Designing a small binder for a hemerythrin-like domain

An arginine projects from the helical face of the target, a hemerythrin-like domain-containing protein from Rhodospirillales. It offers hydrogen bonds at its charged tip and a hydrocarbon stem for other side chains to lie against. The starting design is a 93-residue minibinder.

Target sequence: MSIAWDEALAVGDPSIDADHRRMIVLIAELEAAAGGEIDCAAIGRTLRDLAALCREHFAREEALQQAVGFPETEAHRTAHDMLLKRLDSVLAHYSEGGDEVRTGIVRTLGDSLATWLVSHIVNNDMEFKPYVATAG

Starting binder sequence: ETPAQQALRIIRRLRRRYAGQPGGAERFIEDLARAVRANGFTLSEIAAALFAVEDNDDEFDRRALEWLRANAEDDETLRQIEYIFRILFGPPQ

In silico complex, binder last:
Amino acid sequence: MSIAWDEALAVGDPSIDADHRRMIVLIAELEAAAGGEIDCAAIGRTLRDLAALCREHFAREEALQQAVGFPETEAHRTAHDMLLKRLDSVLAHYSEGGDEVRTGIVRTLGDSLATWLVSHIVNNDMEFKPYVATAG
Amino acid sequence: ETPAQQALRIIRRLRRRYAGQPGGAERFIEDLARAVRANGFTLSEIAAALFAVEDNDDEFDRRALEWLRANAEDDETLRQIEYIFRILFGPPQ
Repeated sequence: MSIAWDEALAVGDPSIDADHRRMIVLIAELEAAAGGEIDCAAIGRTLRDLAALCREHFAREEALQQAVGFPETEAHRTAHDMLLKRLDSVLAHYSEGGDEVRTGIVRTLGDSLATWLVSHIVNNDMEFKPYVATAG
Repeated sequence: ETPAQQALRIIRRLRRRYAGQPGGAERFIEDLARAVRANGFTLSEIAAALFAVEDNDDEFDRRALEWLRANAEDDETLRQIEYIFRILFGPPQ
């Protein structure tokens, strides 16, 4: 089943929620690509777009968390850095590999990224939700 | 909840249970293997969950991927596990 937006995923900050919606779109594209003919150039662009979005999104989340005094900001930063490292690794292997390696990456990672995103929102970003409400 | 999300929750609980203990990684693998059998997870679902773990512990992650590699029963599953291994640990040397 492809990842999809659910209002239960809303943290309540418009910028953060918009980032999550866009990440869901990109991950759904990767999931769909795993099931069909793979356009390696298009998927490469999707992977680069996702990595850039994650980097920008984590910077926004961390800044907001710091601004409202969220106590677990450092733990969240550590988790964010780990995903960015993993995405950089994905991009490096995708860039250096031939079509077989690229196909293997696409077919392996859709479920992984969907699993990560839902878990990140539900288990980490929801801890932040009460602080968003008090800031507003 | 997908099977990989369920697997991730279990993996997180087991890592917390055994973190910092002598022999903790060995007990983690024993309990992981038991959970896989009890819940009917595919090895690909466990690999997806390991990619998604946000609290890094290279020993637990490496041991889990080695266990998956040893238990893969077909070449496609093994190939998927090997790609996740490379992604998590960078260039293998």

That arginine is the target's R86. Every structure and binding outcome here is computed, and none is measured. Each variant is made from and compared with the current lead, initially the starting design.

What's the verdict on F to M at position 51?

Result: Unfavourable, with weaker predicted binding. In the binder's third helix, F51 lies against the target's R86, L109, S112 and L113. Methionine keeps the backbone hydrogen bond to R86, but its side chain reaches only S112. A thin, flexible chain probably fills this largely hydrophobic site less well than a ring.

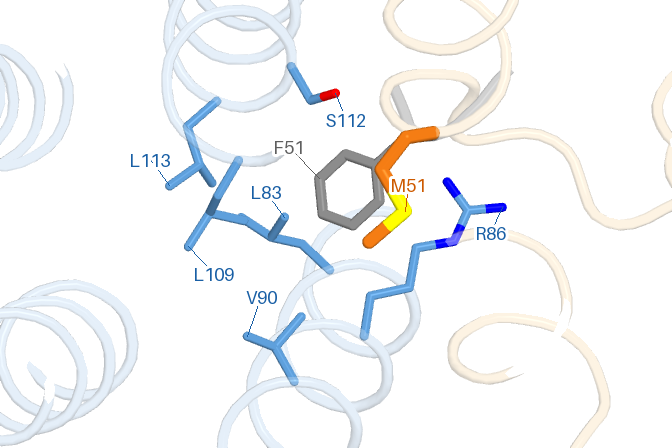
F to M at position 51 near target R86, L109, S112 and L113, with the old side chain gray, the new one orange and target residues blue. Dashes in these pictures mark polar contacts in a single prediction; the description keeps to bonds found in a majority of the models.

Should I expect Y to K at position 83 to boost binding?

Result: No, expect a decline. Y83, in the binder's fifth helix, rests on the target's V101 and G104, whereas lysine only grazes V101. Glycine has no side chain, so it leaves a flat spot that likely suits a ring better than a charged chain.

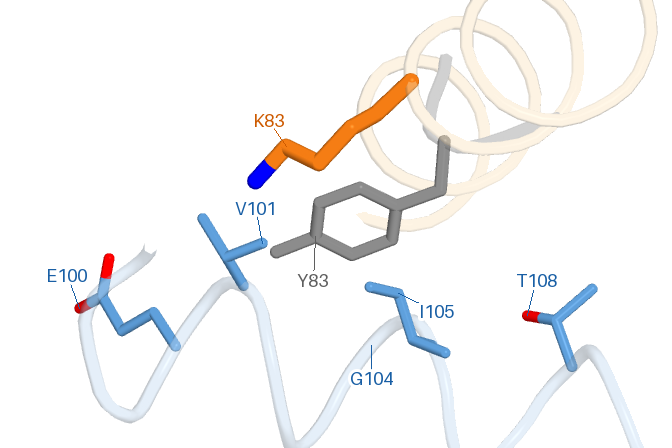
Y to K at position 83, with target V101, G104 and I105.

Say whether L to H at position 8, together with F to T at position 51, raises predicted binding.

Result: It doesn't; it lowers it. In the first helix, H8 keeps leucine's contact with target T115 and adds a hydrogen bond to S119. T51 bonds to target S112 but abandons L109 and L113. The substitutions are not separated, though losing the ring's hydrophobic contacts would fit the methionine result.

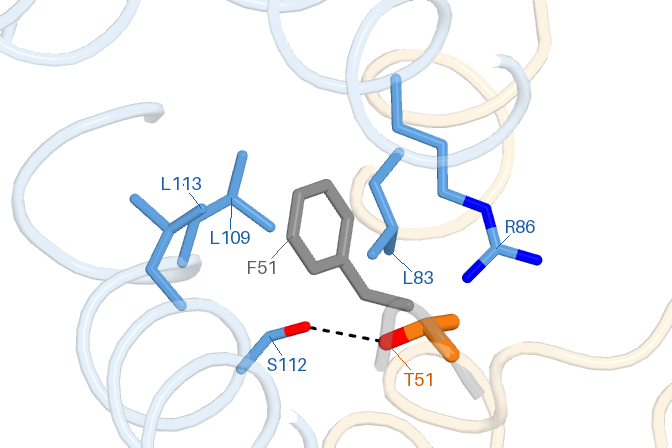
F to T at position 51, with target R86, L109, S112 and L113.

Does A to E at position 52 help or hurt?

Result: It hurts predicted binding badly. A52, in the third helix, sits against the target's T115 and W116. With glutamate, the complex cannot be modelled reliably, so there are no new contacts to read. A larger, charged group plausibly fits poorly in so close a space.

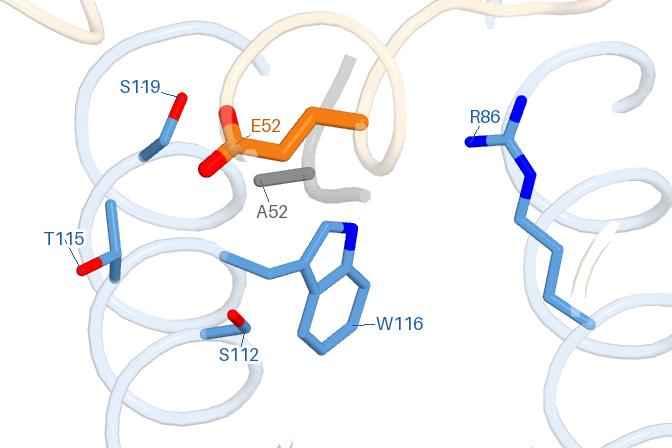
A to E at position 52, with target S112, T115 and W116.

I'm deciding whether to order the variant with R to S at position 12 and V to L at position 53. Does it bind better or worse than the current lead?

Result: Better; predicted binding improves, and this becomes the current lead. S12 gives up arginine's hydrogen bond to target S119, while L53, in a loop, keeps valine's backbone bond to target R86. At the binder's tail, Q93 now meets the target's A92 and E96. Neither substitution adds a contact itself, and neither can be credited alone.

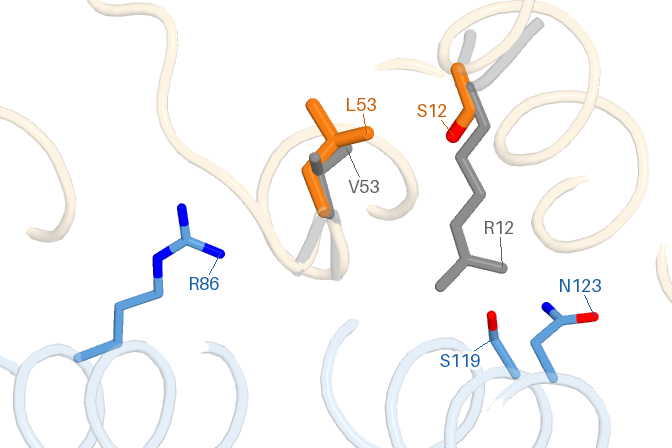
R to S at position 12 and V to L at position 53, with target R86, S119 and N123.

I hope you don't mind my asking, but does A to E at position 52 reduce this new lead's hold on the target?

Result: Yes, the predicted hold is reduced. This time glutamate can be placed: it hydrogen-bonds to target S112 and touches T115, but loses alanine's contact with W116. The new bond apparently does not repay the cost of fitting in a bulkier, charged residue.

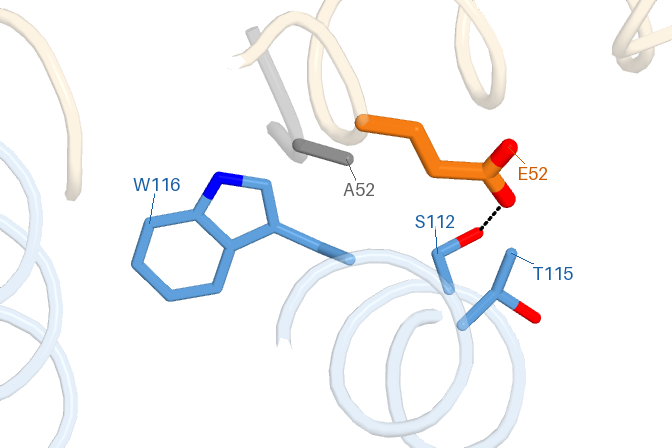
A to E at position 52, with target S112, T115 and W116.

What's the verdict on A to K at position 52 with Y to K at position 83?

Result: Very unfavourable, with much weaker predicted binding. No dependable arrangement of the complex emerges. Long, charged chains replace both the methyl group beside target T115 and W116 and the ring over G104. Lysine at 83 has already hurt alone, so the share owed to position 52 is unknown.

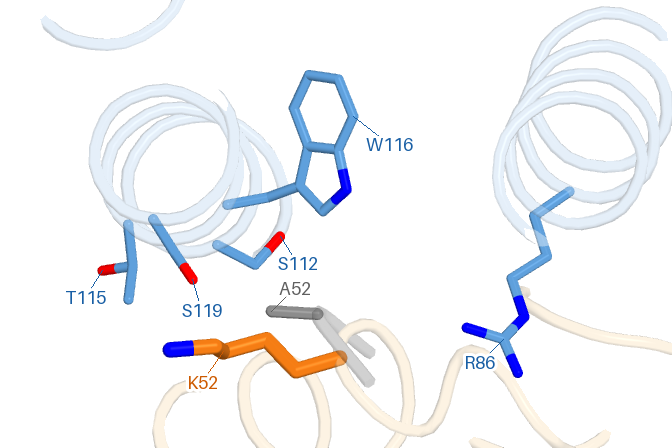
A to K at position 52, with target T115, W116 and S119.

Should I expect L to A at position 8 to boost binding?

Result: No, expect a steep decline. L8 only brushes the target's T115 and S119, and alanine makes no lasting contact. Binder Q93 also leaves target A92. These small losses do not explain so large a drop; perhaps leucine supports the binder's own fold.

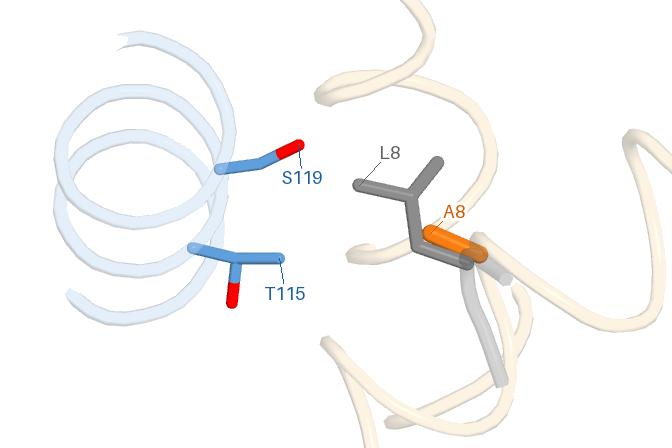
L to A at position 8, with target T115 and S119.

Say whether A to Q at position 4 raises predicted binding.

Result: It doesn't; predicted binding is flat, and the lead is unchanged. Both residues touch target T115 from the binder's first helix. Elsewhere, binder Y83 gains a hydrogen bond to the backbone of target E100, without evident benefit. Position 4 seems to have room for a longer polar chain.

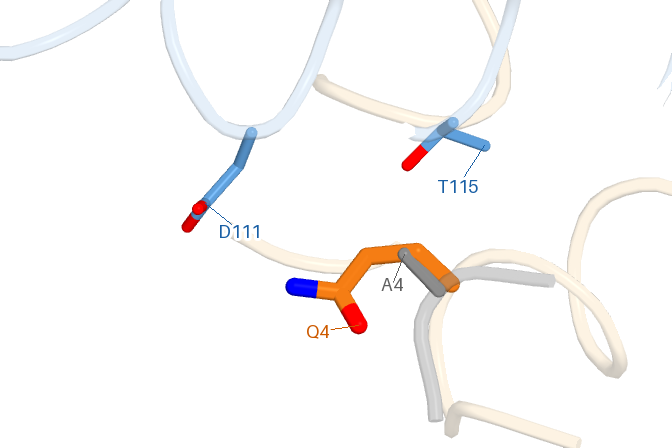
A to Q at position 4, with target D111 and T115.

Does L to D at position 53, together with Q to N at position 93, help or hurt?

Result: Neither, by prediction, so the lead stays. D53 keeps the bond to target R86, which uses the binder's backbone and so may tolerate quite different side chains. The shorter N93 loses glutamine's contact with target A92 and only skims H93 and E96, while binder P92 takes up A92.

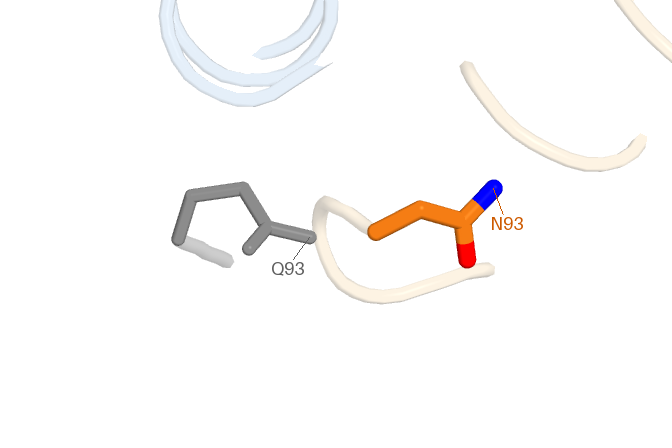
Q to N at position 93, with the old binder laid onto the new pose and no target residue close enough to draw.

Before I order it, does the variant with S to R at position 12 and E to A at position 82 bind better or worse than the current lead?

Result: Better; predicted binding improves, and both substitutions carry forward, restoring the original R12. Neither position, in the first and fifth helices respectively, holds a steady target contact before or after. The binder shifts, however: its S44 meets target D111, its A48 moves from D111 to T115, and its L50 backbone bonds to R86. The effect seems indirect and cannot be assigned to either substitution.

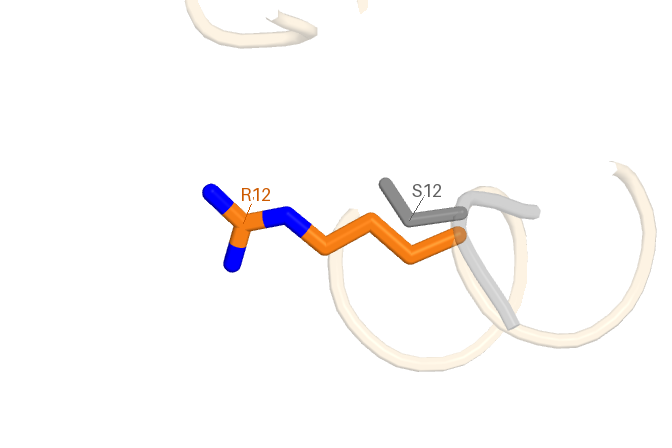
S to R at position 12, with the old binder laid onto the new pose and no target residue close enough to draw.

If you don't mind my asking, does F to W at position 89 reduce the binder's hold?

Result: Yes, the predicted hold is reduced. Either ring lies against target R86 from the fifth helix. With tryptophan, though, R86 bonds to the backbone of binder F51 in place of L50, and binder A48 leaves target T115. The larger ring may disturb the fit around the arginine.

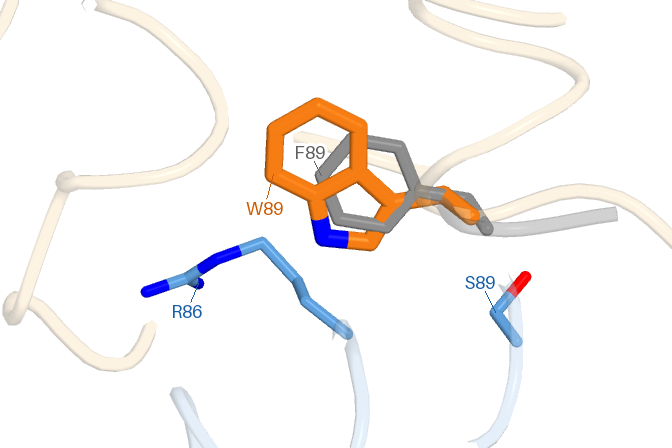
F to W at position 89, with target R86 and S89.

What's the verdict on A to L at position 4 with L to A at position 88?

Result: Strongly unfavourable, with far weaker predicted binding. L4 makes fuller contact with target T115 than alanine does. In the fifth helix, L88 leans on target R86 and bonds through its backbone to S89, but A88 hardly reaches either. Binder F51 also loses target W116. Shrinking residue 88 is the likelier cause, though the pair cannot prove it.

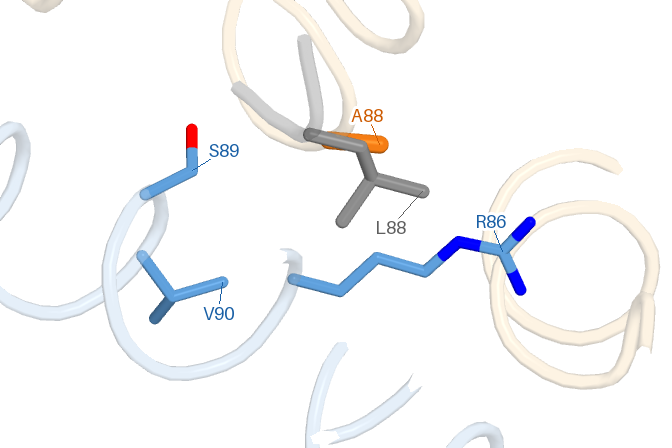
L to A at position 88, with target R86, S89 and V90.

Should I expect D to Q at position 55 with P to L at position 92 to boost binding?

Result: No, expect a large decline. In the loop, Q55 retains aspartate's backbone bond to target R86. In the tail, L92 keeps proline's contacts with target A92 and H93 but loses E96. Removing a negative charge near the arginine could matter, as could losing proline's rigidity; the two are not separated.

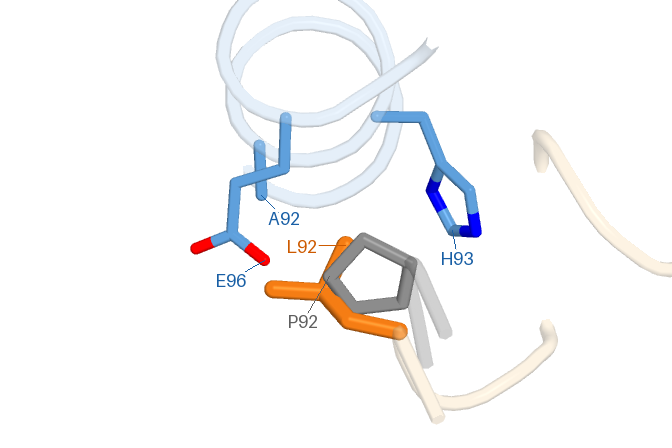
P to L at position 92, with target A92, H93 and E96.

Say whether E to Y at position 54, together with R to L at binder position 86, raises predicted binding.

Result: It doesn't; it lowers it. Y54 keeps the loop's contact with target A79 and adds a hydrogen bond to N124. L86, in the fifth helix, keeps the backbone bond to target H93 and also rests against it. Only binder S44's contact with target D111 is lost, so the contacts do not readily explain the drop.

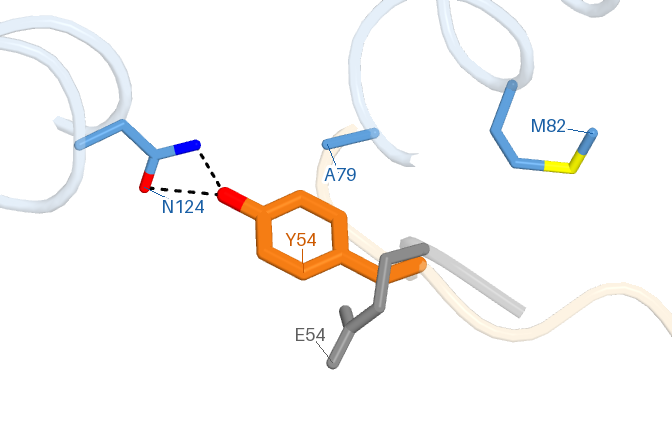
E to Y at position 54, with target A79, M82 and N124.

Does L to S at position 43, together with Y to K at position 83, help or hurt?

Result: It hurts predicted binding. L43, in the third helix, touches target T108, while Y83 now covers G104 and hydrogen-bonds to the backbone of V101 and I105. Neither replacement keeps a steady contact. This agrees with the earlier loss from lysine alone, leaving serine's effect uncertain.

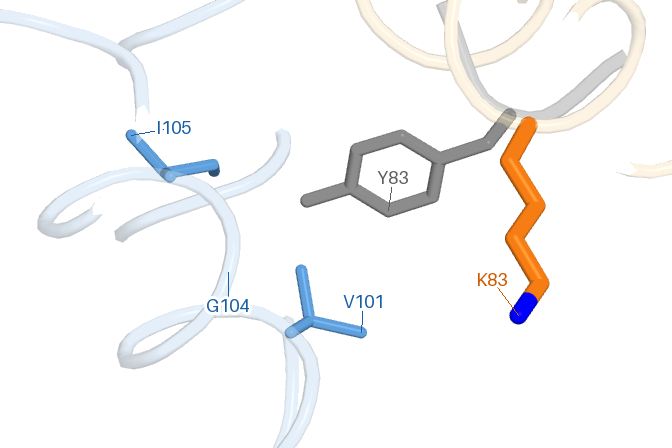
Y to K at position 83, with target V101, G104 and I105.

I'm considering ordering the variant with Y to F at position 83. Does it bind better or worse than the current lead?

Result: Better; predicted binding improves, making this the current lead. Removing the hydroxyl gives up the hydrogen bonds to the target's backbone, but the ring stays over G104 and settles against I105. Taken with the lysine results, this suggests that the patch rewards a nonpolar ring more than a polar tip.

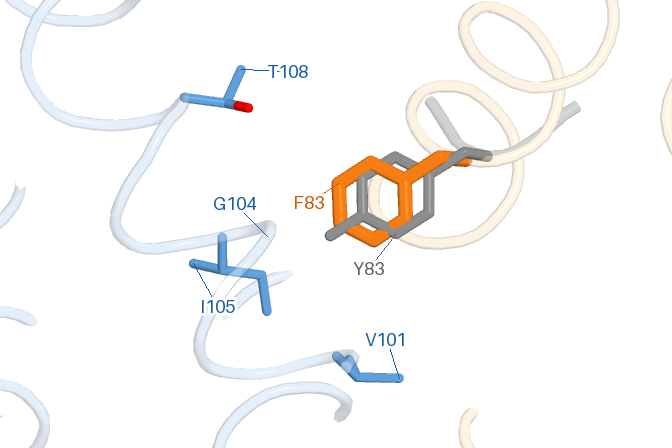
Y to F at position 83, with target V101, G104, I105 and T108.

May I ask whether L to D at position 88 reduces the binder's hold?

Result: Yes, the predicted hold is greatly reduced. Aspartate might seem a natural partner for target R86, but it makes no lasting target contact. Leucine's contact with R86 and backbone bond to S89 both disappear, and the binder shifts. This position probably needs hydrophobic bulk beside the arginine, consistent with the variant containing A88.

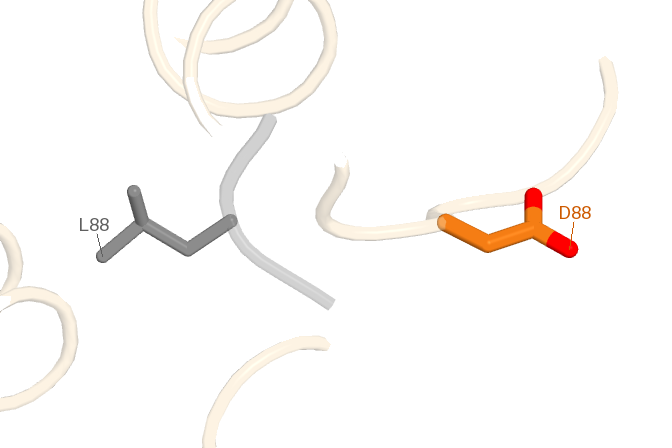
L to D at position 88, with the old binder laid onto the new pose and no target residue close enough to draw.

The best design overall carries V to L at position 53, E to A at position 82 and Y to F at position 83. Its interface is confidently modelled, and it is predicted to bind far better than the start.

Final binder sequence: ETPAQQALRIIRRLRRRYAGQPGGAERFIEDLARAVRANGFTLSEIAAALFALEDNDDEFDRRALEWLRANAEDDETLRQIAFIFRILFGPPQ

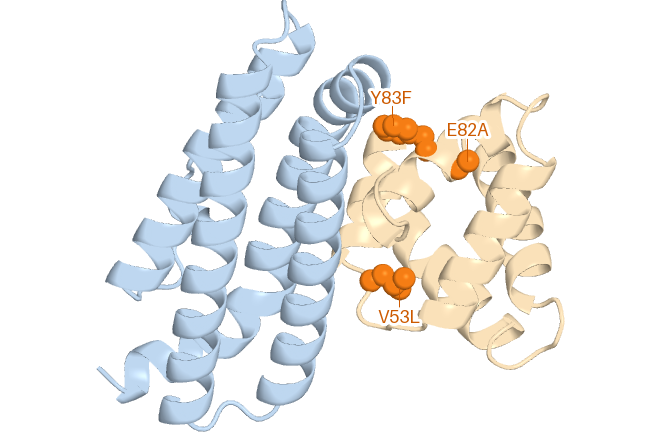
The whole final complex, with the target pale blue, the binder pale orange and side chains that differ from the start as orange spheres.

The predictions favour a binder that surrounds the target's R86, with backbone hydrogen bonds from binder positions 50, 53 and 55 and nonpolar contact from F51, L88 and F89. They favour phenylalanine at 51, reaching the target's L109, L113 and W116, and at 83, covering G104 and I105. Binder I87 and P92 extend the modelled interface around target H93, and binder D58 forms a salt bridge with target K85, though none of these is tested alone.

The predictions also favour keeping alanine at 52 and leucine at 8, while positions 4, 53 and 93 appear more tolerant. They argue against charged side chains at 52, 83 and 88, against replacing the ring at 51 or enlarging it at 89, and against trading a close hydrophobic fit for an extra hydrogen bond.